Scientist: The target is an RNA-binding protein from Methanomicrobiales: MEKKKKMSDTAYHELKPTIWIGKHGVTDTIIDEIRLQVKTRDAIKIKWLSSIEINPQSIVKDSGTTLLQIRGRTMVIKKKENK

The starting nanobody, numbered sequentially, is: DVQLVESGGGLVQAGGSLRVSCAASGRTFSTEAMGWFRQAPGKEREFVAAINLDFDITYYADSVKGRFTISRDSAKNTVYLQMNSLKPEDTAVYYCAAAEQFGYSKRYSPSGYDYWGQGTQVTVSS

Modelled complex:
Amino acid sequence: MEKKKKMSDTAYHELKPTIWIGKHGVTDTIIDEIRLQVKTRDAIKIKWLSSIEINPQSIVKDSGTTLLQIRGRTMVIKKKENK
Amino acid sequence: DVQLVESGGGLVQAGGSLRVSCAASGRTFSTEAMGWFRQAPGKEREFVAAINLDFDITYYADSVKGRFTISRDSAKNTVYLQMNSLKPEDTAVYYCAAAEQFGYSKRYSPSGYDYWGQGTQVTVSS
């Protein structure tokens, strides 16, 4: 369970968002919160406001995470695995 | 650059209900969160409730959960705190607060909020 490297695509649909990107877009606060949450969770789901544009690749680069899924206005990410 | 004015405080009997309001004005379009804190004499200002205005997600202190409801008027820059089943320990000055960015880890702390109202007194008699 801990350190599992994969999660089924079906399980991603059941995740509830725990980070919401509002009108200010991707801020340092958002990146910091991503870093905190992935320390204790296999994967997290991020949702963003329909009126803004985000760049998922920039988010994962800046937060040091791996992109698992993009669907509509959501993305699922996990902590990058090392050792 | 955002002004907050609370209203609706007063004296109420234990077990009673009261609704306080917070009207925001100024550059309110940039605000992501509003919330309520309270301060009793001799105590530090403590978190009561908050709402993420972009997604309408709400948060409550454990001591008020189930008794207090934070809400907003979708057409106005006004936030409400409906306080039911009031107890003498709810007696405090209630402060409205607002933040430009929703402070995930700071949402329970005064340091997570950028703007503050002057407060409204709520007194609950036994």
């Amino acid at each position: 369970m801990e350190k599992k490297k994969k999660m089924s695509d079906t399980a991603y649909h059941e995740l509830k968002p725990t980070i919401w990107i509002g009108k200010h877009g991707v801020t340092d606060t958002i990146i910091d919160e991503i870093r905190l949450q992935v320390k204790t969770r296999d994967a997290i789901k991020i949702k963003w406001l329909s009126s803004i544009e985000i760049n998922p690749q920039s988010i994962v680069k800046d937060s040091g995470t791996t992109l698992l899924q993009i669907r509509g206005r959501t993305m699922v990410i996990k902590k990058k695995e090392n050792k | 650059d955002v002004q907050l004015v609370e209203s609706g405080g007063g004296l109420v009997q234990a077990g009673g209900s009261l609704r306080v309001s917070c009207a925001a004005s100024g550059r309110t379009f940039s605000t992501e969160a509003m919330g309520w804190f309270r301060q009793a004499p001799g105590k530090e200002r403590e978190f009561v409730a908050a709402i993420n205005l972009d997604f309408d997600i709400t948060y409550y202190a454990d001591s008020v959960k189930g008794r207090f409801t934070i809400s907003r008027d979708s057409a106005k820059n006004t936030v409400y705190l409906q306080m039911n089943s009031l107890k003498p320990e709810d007696t405090a000055v209630y402060y409205c607060a607002a933040a430009e960015q929703f402070g995930y880890s700071k949402r329970y702390s005064p340091s997570g909020y950028d703007y503050w109202g002057q407060g409204t007194q709520v007194t609950v008699s036994s």

Colleague: All structures and binding changes here are computed predictions, not measurements.

Scientist: Is S109->R, in the binder's CDR3, enhancing, neutral or detrimental?

Colleague: Enhancing, by prediction, so it enters the working design. Neither serine nor arginine keeps steady hold of the target, leaving the gain unexplained.

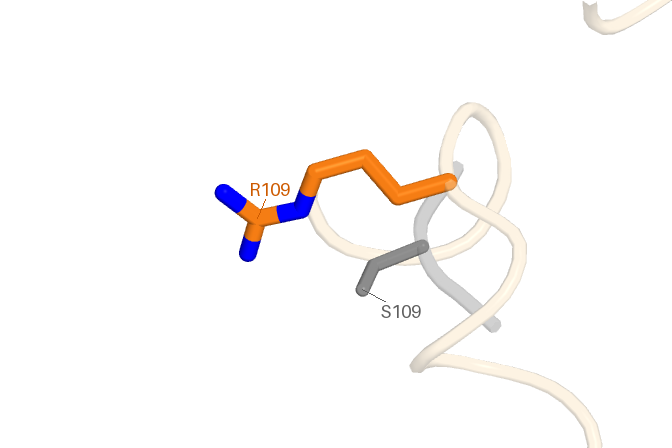
S109->R, with no target residue nearby; close-ups show old side chains gray, new ones orange and target residues blue. Dashes in these pictures mark polar contacts in a single prediction; the text follows the consensus of the predictions, so the two can differ.

Scientist: Should E100->K, also in CDR3, be considered a gain-of-binding mutant?

Colleague: No, it loses predicted binding and is dropped. Its backbone still hydrogen-bonds to target H24, but binder Y104 gives up target I19, I30 and a bond to W20. The charge reversal may unsettle the loop.

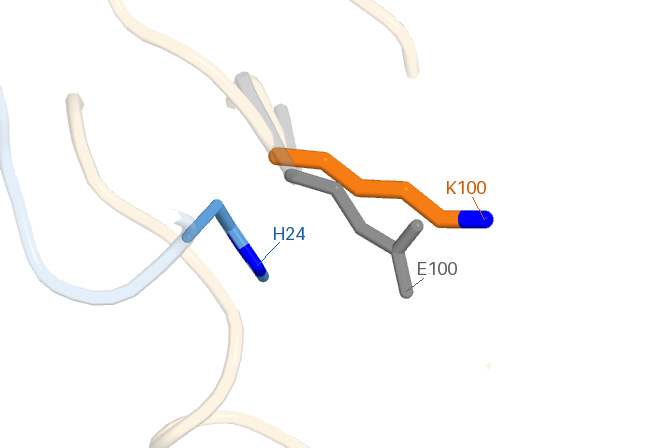
E100->K beside target H24.

Scientist: Might T31->L in CDR1, F55->Y in CDR2 and S105->D in CDR3 together bind more poorly?

Colleague: No, they are expected to bind better, and all join the working design. Binder L31 keeps the backbone bond to target K23. The new tyrosine fills phenylalanine's place while adding hydrogen bonds to the backbone of target I21, K47 and L49. The aspartate reaches target Q37 and forms a salt bridge with R41. No substitution can take sole credit.

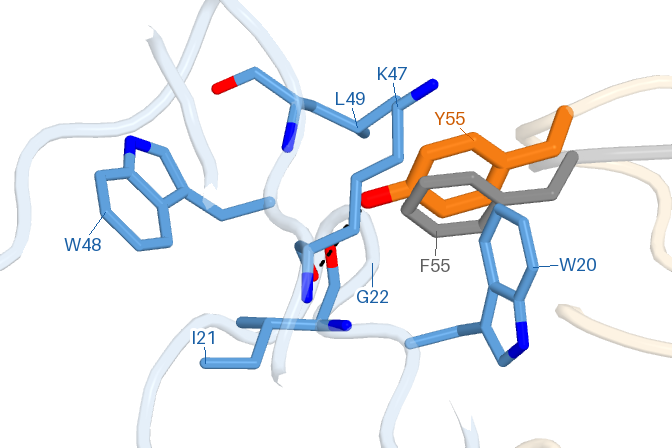
F55->Y among target W20, I21, K47, W48 and L49.

Scientist: How would you classify I57->M and Y59->F in CDR2, with F102->E?

Colleague: Strongly detrimental in the prediction, so we discard them. Binder M57 still meets target W20, but F59 loses a marginal contact with it, and E102 abandons it. Binder Q101 also releases target T27 and T29. Replacing an aromatic neighbor of tryptophan with a charge is one plausible cause.

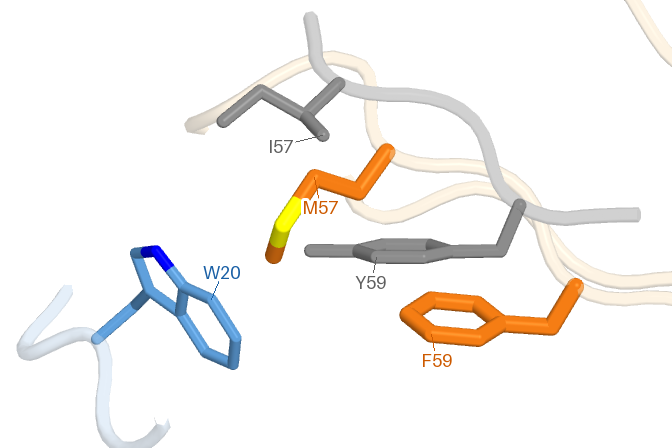
I57->M and Y59->F near target W20.

Scientist: Does N52->H, in CDR2, gain binding?

Colleague: No, predicted binding falls sharply, and asparagine stays. Both residues only graze target W20, but with histidine, binder D54 loses target G22 and binder Y55 loses target K47. The ring may crowd its neighbors.

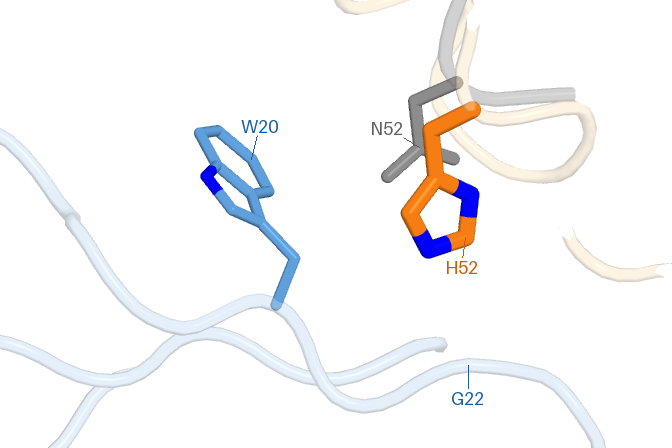
N52->H near target W20 and G22.

Scientist: Might Y55->F, E100->R and Q101->K bind more poorly?

Colleague: Yes, much poorer binding is expected, so none is kept. Binder F55 stays seated without the hydroxyl's bonds, R100 retains the backbone bond to target H24, and K101 loses the bond to target T27. Extra positive charge may suit the region around target K23 poorly.

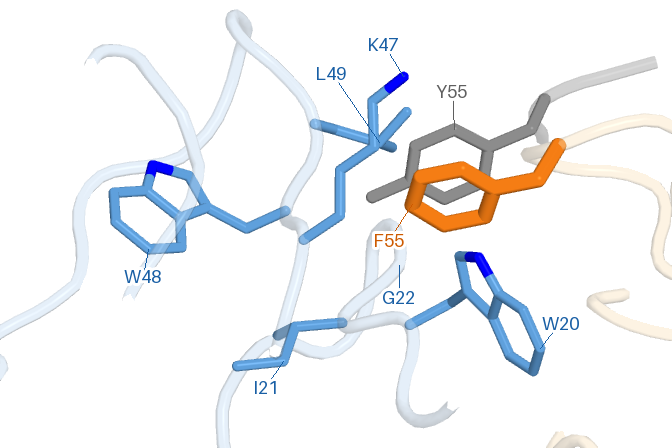
Y55->F among target W20, I21, K47, W48 and L49.

Scientist: What is the effect of E32->H, D54->L and D105->V?

Colleague: Severely detrimental, as modelled, and we pass on them. The original acids bond to the target's K23 and H24 backbone and pair with its K23 and R41 charges. The mutant cannot be placed reliably, so its own contacts are unknown.

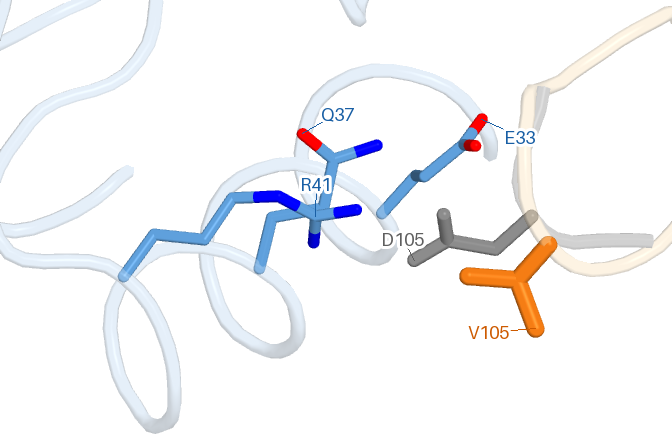
D105->V laid onto the earlier design's pose, near target E33, Q37 and R41.

Scientist: Is N52->L a gain-of-binding mutant?

Colleague: No, it is predicted to lose binding, so asparagine remains. Leucine makes fuller contact with target W20, yet binder E32 and D54 lose bonds to the backbone of target H24 and K23, respectively. Like histidine, it seems to disturb the surrounding polar network.

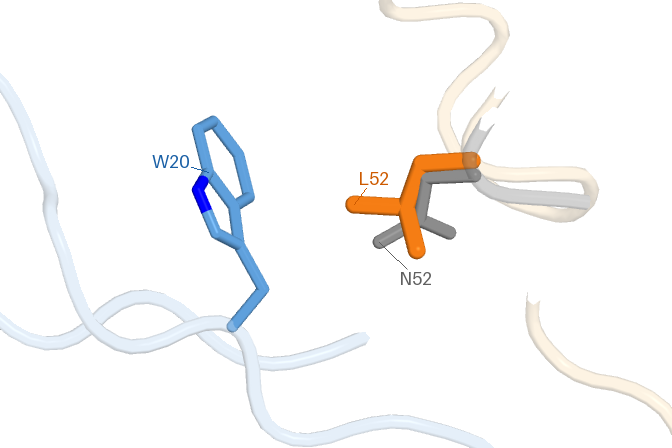
N52->L beside target W20.

Scientist: Would L31->W, E32->T and D105->N bind more poorly?

Colleague: Yes, far more poorly by prediction, and they are set aside. No trustworthy arrangement emerges. Threonine may be too short to reach the target's K23 and H24 backbone, and asparagine cannot form a salt bridge with its R41, but these are inferences.

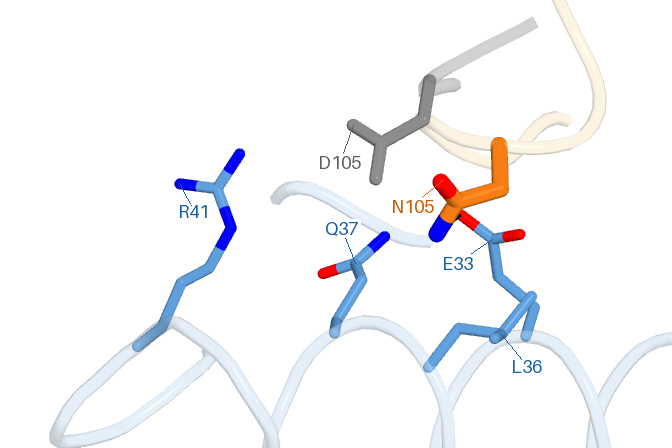
D105->N near target E33, L36, Q37 and R41.

Scientist: How do you classify F102->A?

Colleague: Detrimental to computed affinity, so phenylalanine stays. Alanine cannot reach target W20, and binder Q101 loses packing against target T27 and T29. Binder Y104 regains earlier contacts, apparently too little to replace the ring.

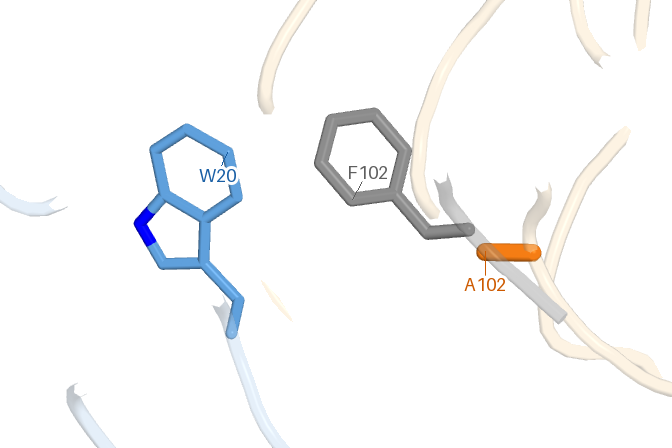
F102->A beside target W20.

Scientist: Does G103->L, in CDR3, gain binding?

Colleague: Yes, it gains predicted binding and joins the working design. Glycine only brushes target E33, whereas leucine rests against T29 on the same helix. Binder K106 now forms a salt bridge with target E33, though binder Y104 loses its backbone bond there. Added nonpolar contact and the charge pair probably both help.

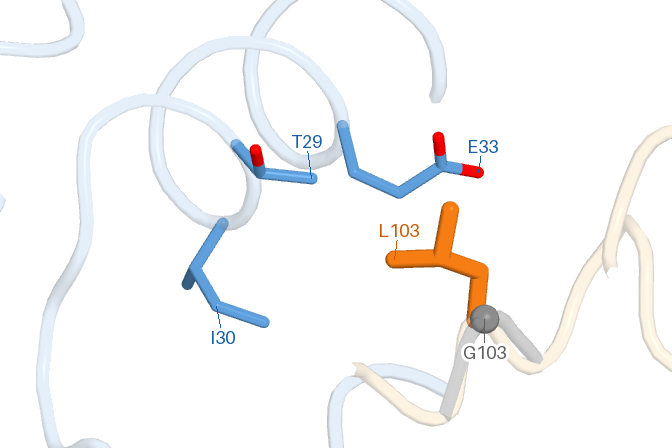
G103->L near target T29, I30 and E33.

Scientist: Might L31->Y, Y55->W and D105->N bind more poorly?

Colleague: Yes, poorer binding is expected, and the working design stands. Binder Y31 preserves the backbone bond to target K23. Tryptophan occupies the aromatic site without tyrosine's hydrogen bonds or its contact with target K47. Asparagine removes a like-charge approach to target E33, but also the R41 salt bridge.

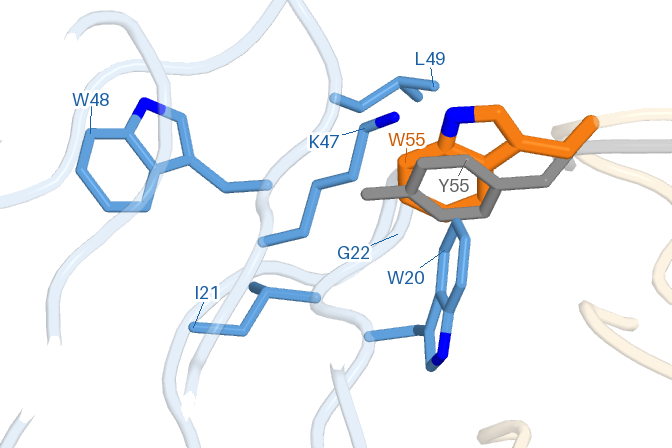
Y55->W among target W20, I21, K47, W48 and L49.

Scientist: Are E32->G, D54->N and Y104->I enhancing, neutral or detrimental?

Colleague: Heavily detrimental in the prediction, so they go no further. Binder G32 lets go of the target, and N54 retains only target L49, losing the salt bridge and backbone bond to K23. Binder I104 still contacts target T18 and W20, which points suspicion toward the missing acids.

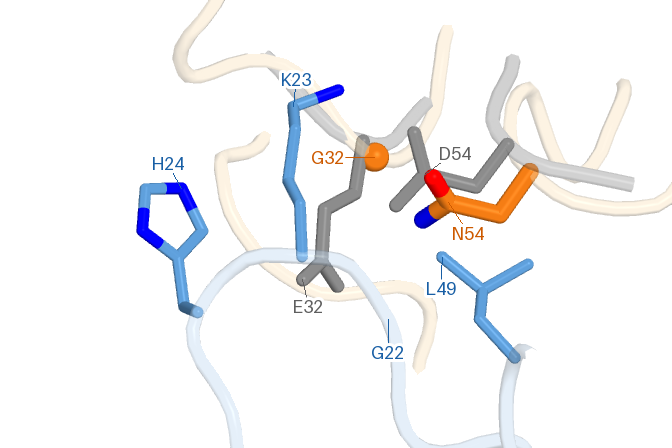
E32->G and D54->N near target G22, K23, H24 and L49.

Scientist: Should Q101->E count as a gain?

Colleague: No, predicted binding is about the same, so glutamine stays. The similarly shaped glutamate keeps the bond to target T27 and adds one to T29, without evident benefit.

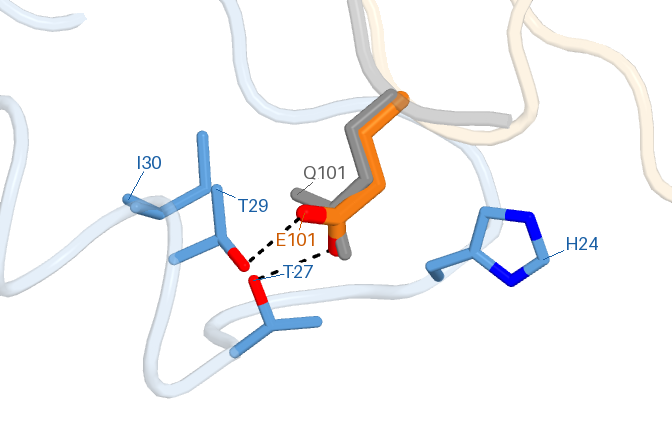
Q101->E near target H24, T27, T29 and I30.

Scientist: Would E100->K, Y104->N and D105->N bind more poorly?

Colleague: Yes, much weaker binding is expected, and we leave them out. Binder K100 loses the backbone bond to target H24, and N104 loses target T18. Binder N105 trades target Q37 and R41 for a hydrogen bond to E33, whose salt bridge with binder K106 disappears.

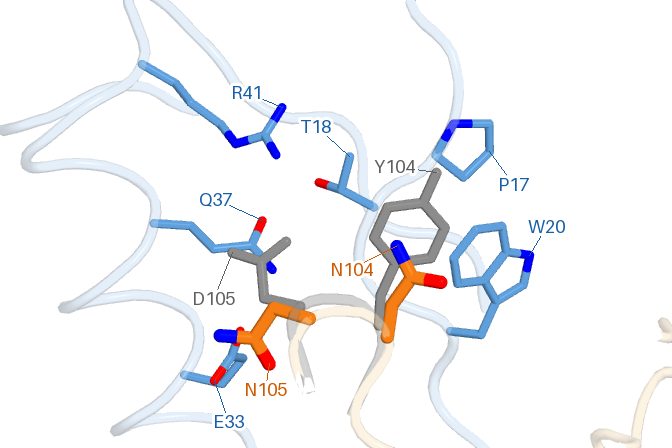
Y104->N and D105->N near target T18, W20, E33, Q37 and R41.

Scientist: How would you classify Y59->L, F102->A and Y104->D?

Colleague: Strongly detrimental, as computed, so none carries forward. Binder L59 leaves target W20 and A102 scarcely reaches it. Binder D104 hydrogen-bonds to that tryptophan but loses target T18. A polar bond seemingly cannot replace the lost aromatic cover.

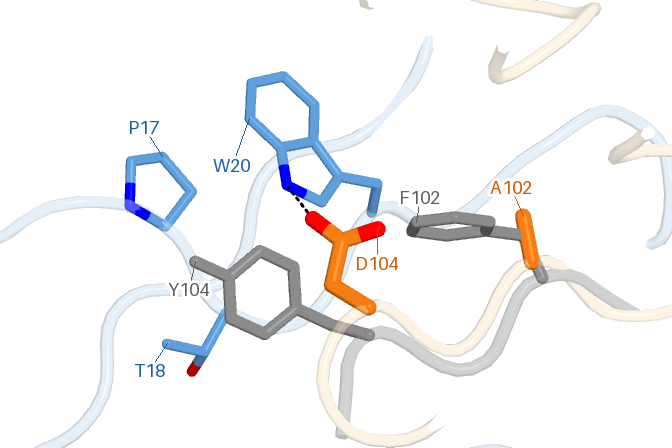
F102->A and Y104->D near target P17, T18 and W20.

Scientist: Does Y55->L gain binding?

Colleague: No, it suffers a large predicted loss, and tyrosine remains. Leucine holds only target W20, forfeiting I21, K47, W48 and L49. The binder shifts, and its E32 and D54 lose contacts too, suggesting that a ring here anchors the interface.

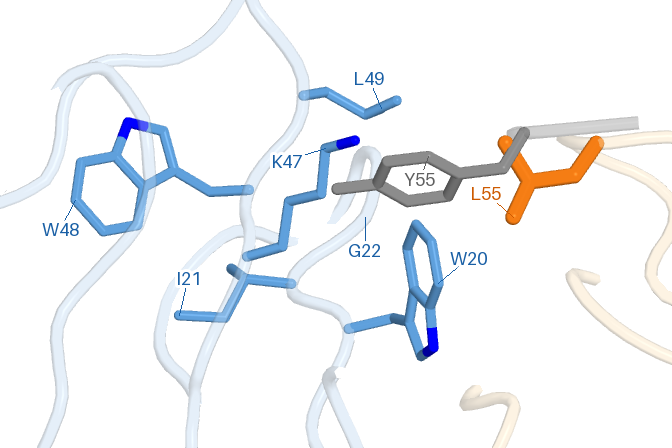
Y55->L among target W20, I21, K47, W48 and L49.

Scientist: Might F29->W in CDR1, with Y55->F and Y104->F, bind more poorly?

Colleague: No, binding should be similar by prediction, so the working design is unchanged. Binder position 29 stays marginal to target K23, and both phenylalanines preserve the tyrosines' packing. The rings therefore seem more important than their hydroxyls, unless the tryptophan masks a loss.

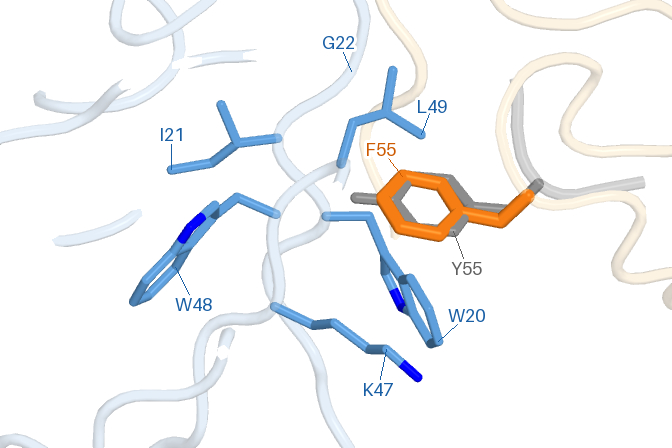
Y55->F among target W20, I21, K47, W48 and L49.

Scientist: Which design comes out best?

Colleague: The one carrying T31->L, F55->Y, G103->L, S105->D and S109->R. It has a confidently modelled interface and is predicted to bind far better than the start: DVQLVESGGGLVQAGGSLRVSCAASGRTFSLEAMGWFRQAPGKEREFVAAINLDYDITYYADSVKGRFTISRDSAKNTVYLQMNSLKPEDTAVYYCAAAEQFLYDKRYRPSGYDYWGQGTQVTVSS

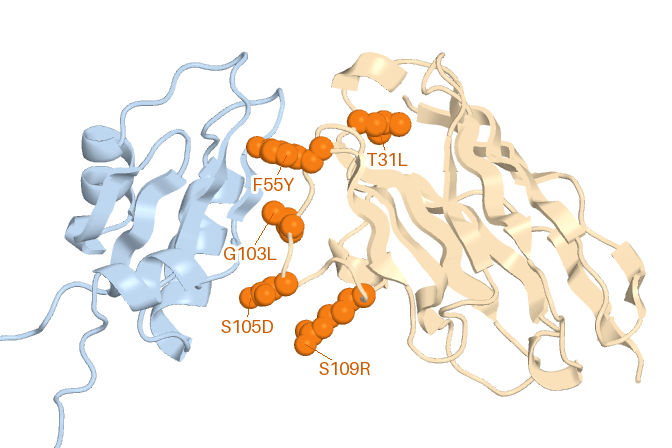
The final complex, target pale blue and binder pale orange, with side chains changed from the start as orange spheres.

Scientist: What does this target want from a binder?

Colleague: The predictions favor aromatic cover around target W20: tyrosine or perhaps phenylalanine at binder 55, phenylalanine at 102 and probably a ring at 104. Along the target's helix, they favor binder L103 against target T29, with glutamine or glutamate at binder 101 bonding to nearby T27. Binder R109 helps for unclear reasons.

They also favor acids at binder 32 and 54 for the target's K23 and H24 loop, and at 105 for its R41, though these were only changed in combination. Binder K106 complements target E33.

They disfavor leucine at binder 55, alanine at 102, histidine or leucine at 52, positive charge at 100, and removing several acids or aromatic rings together.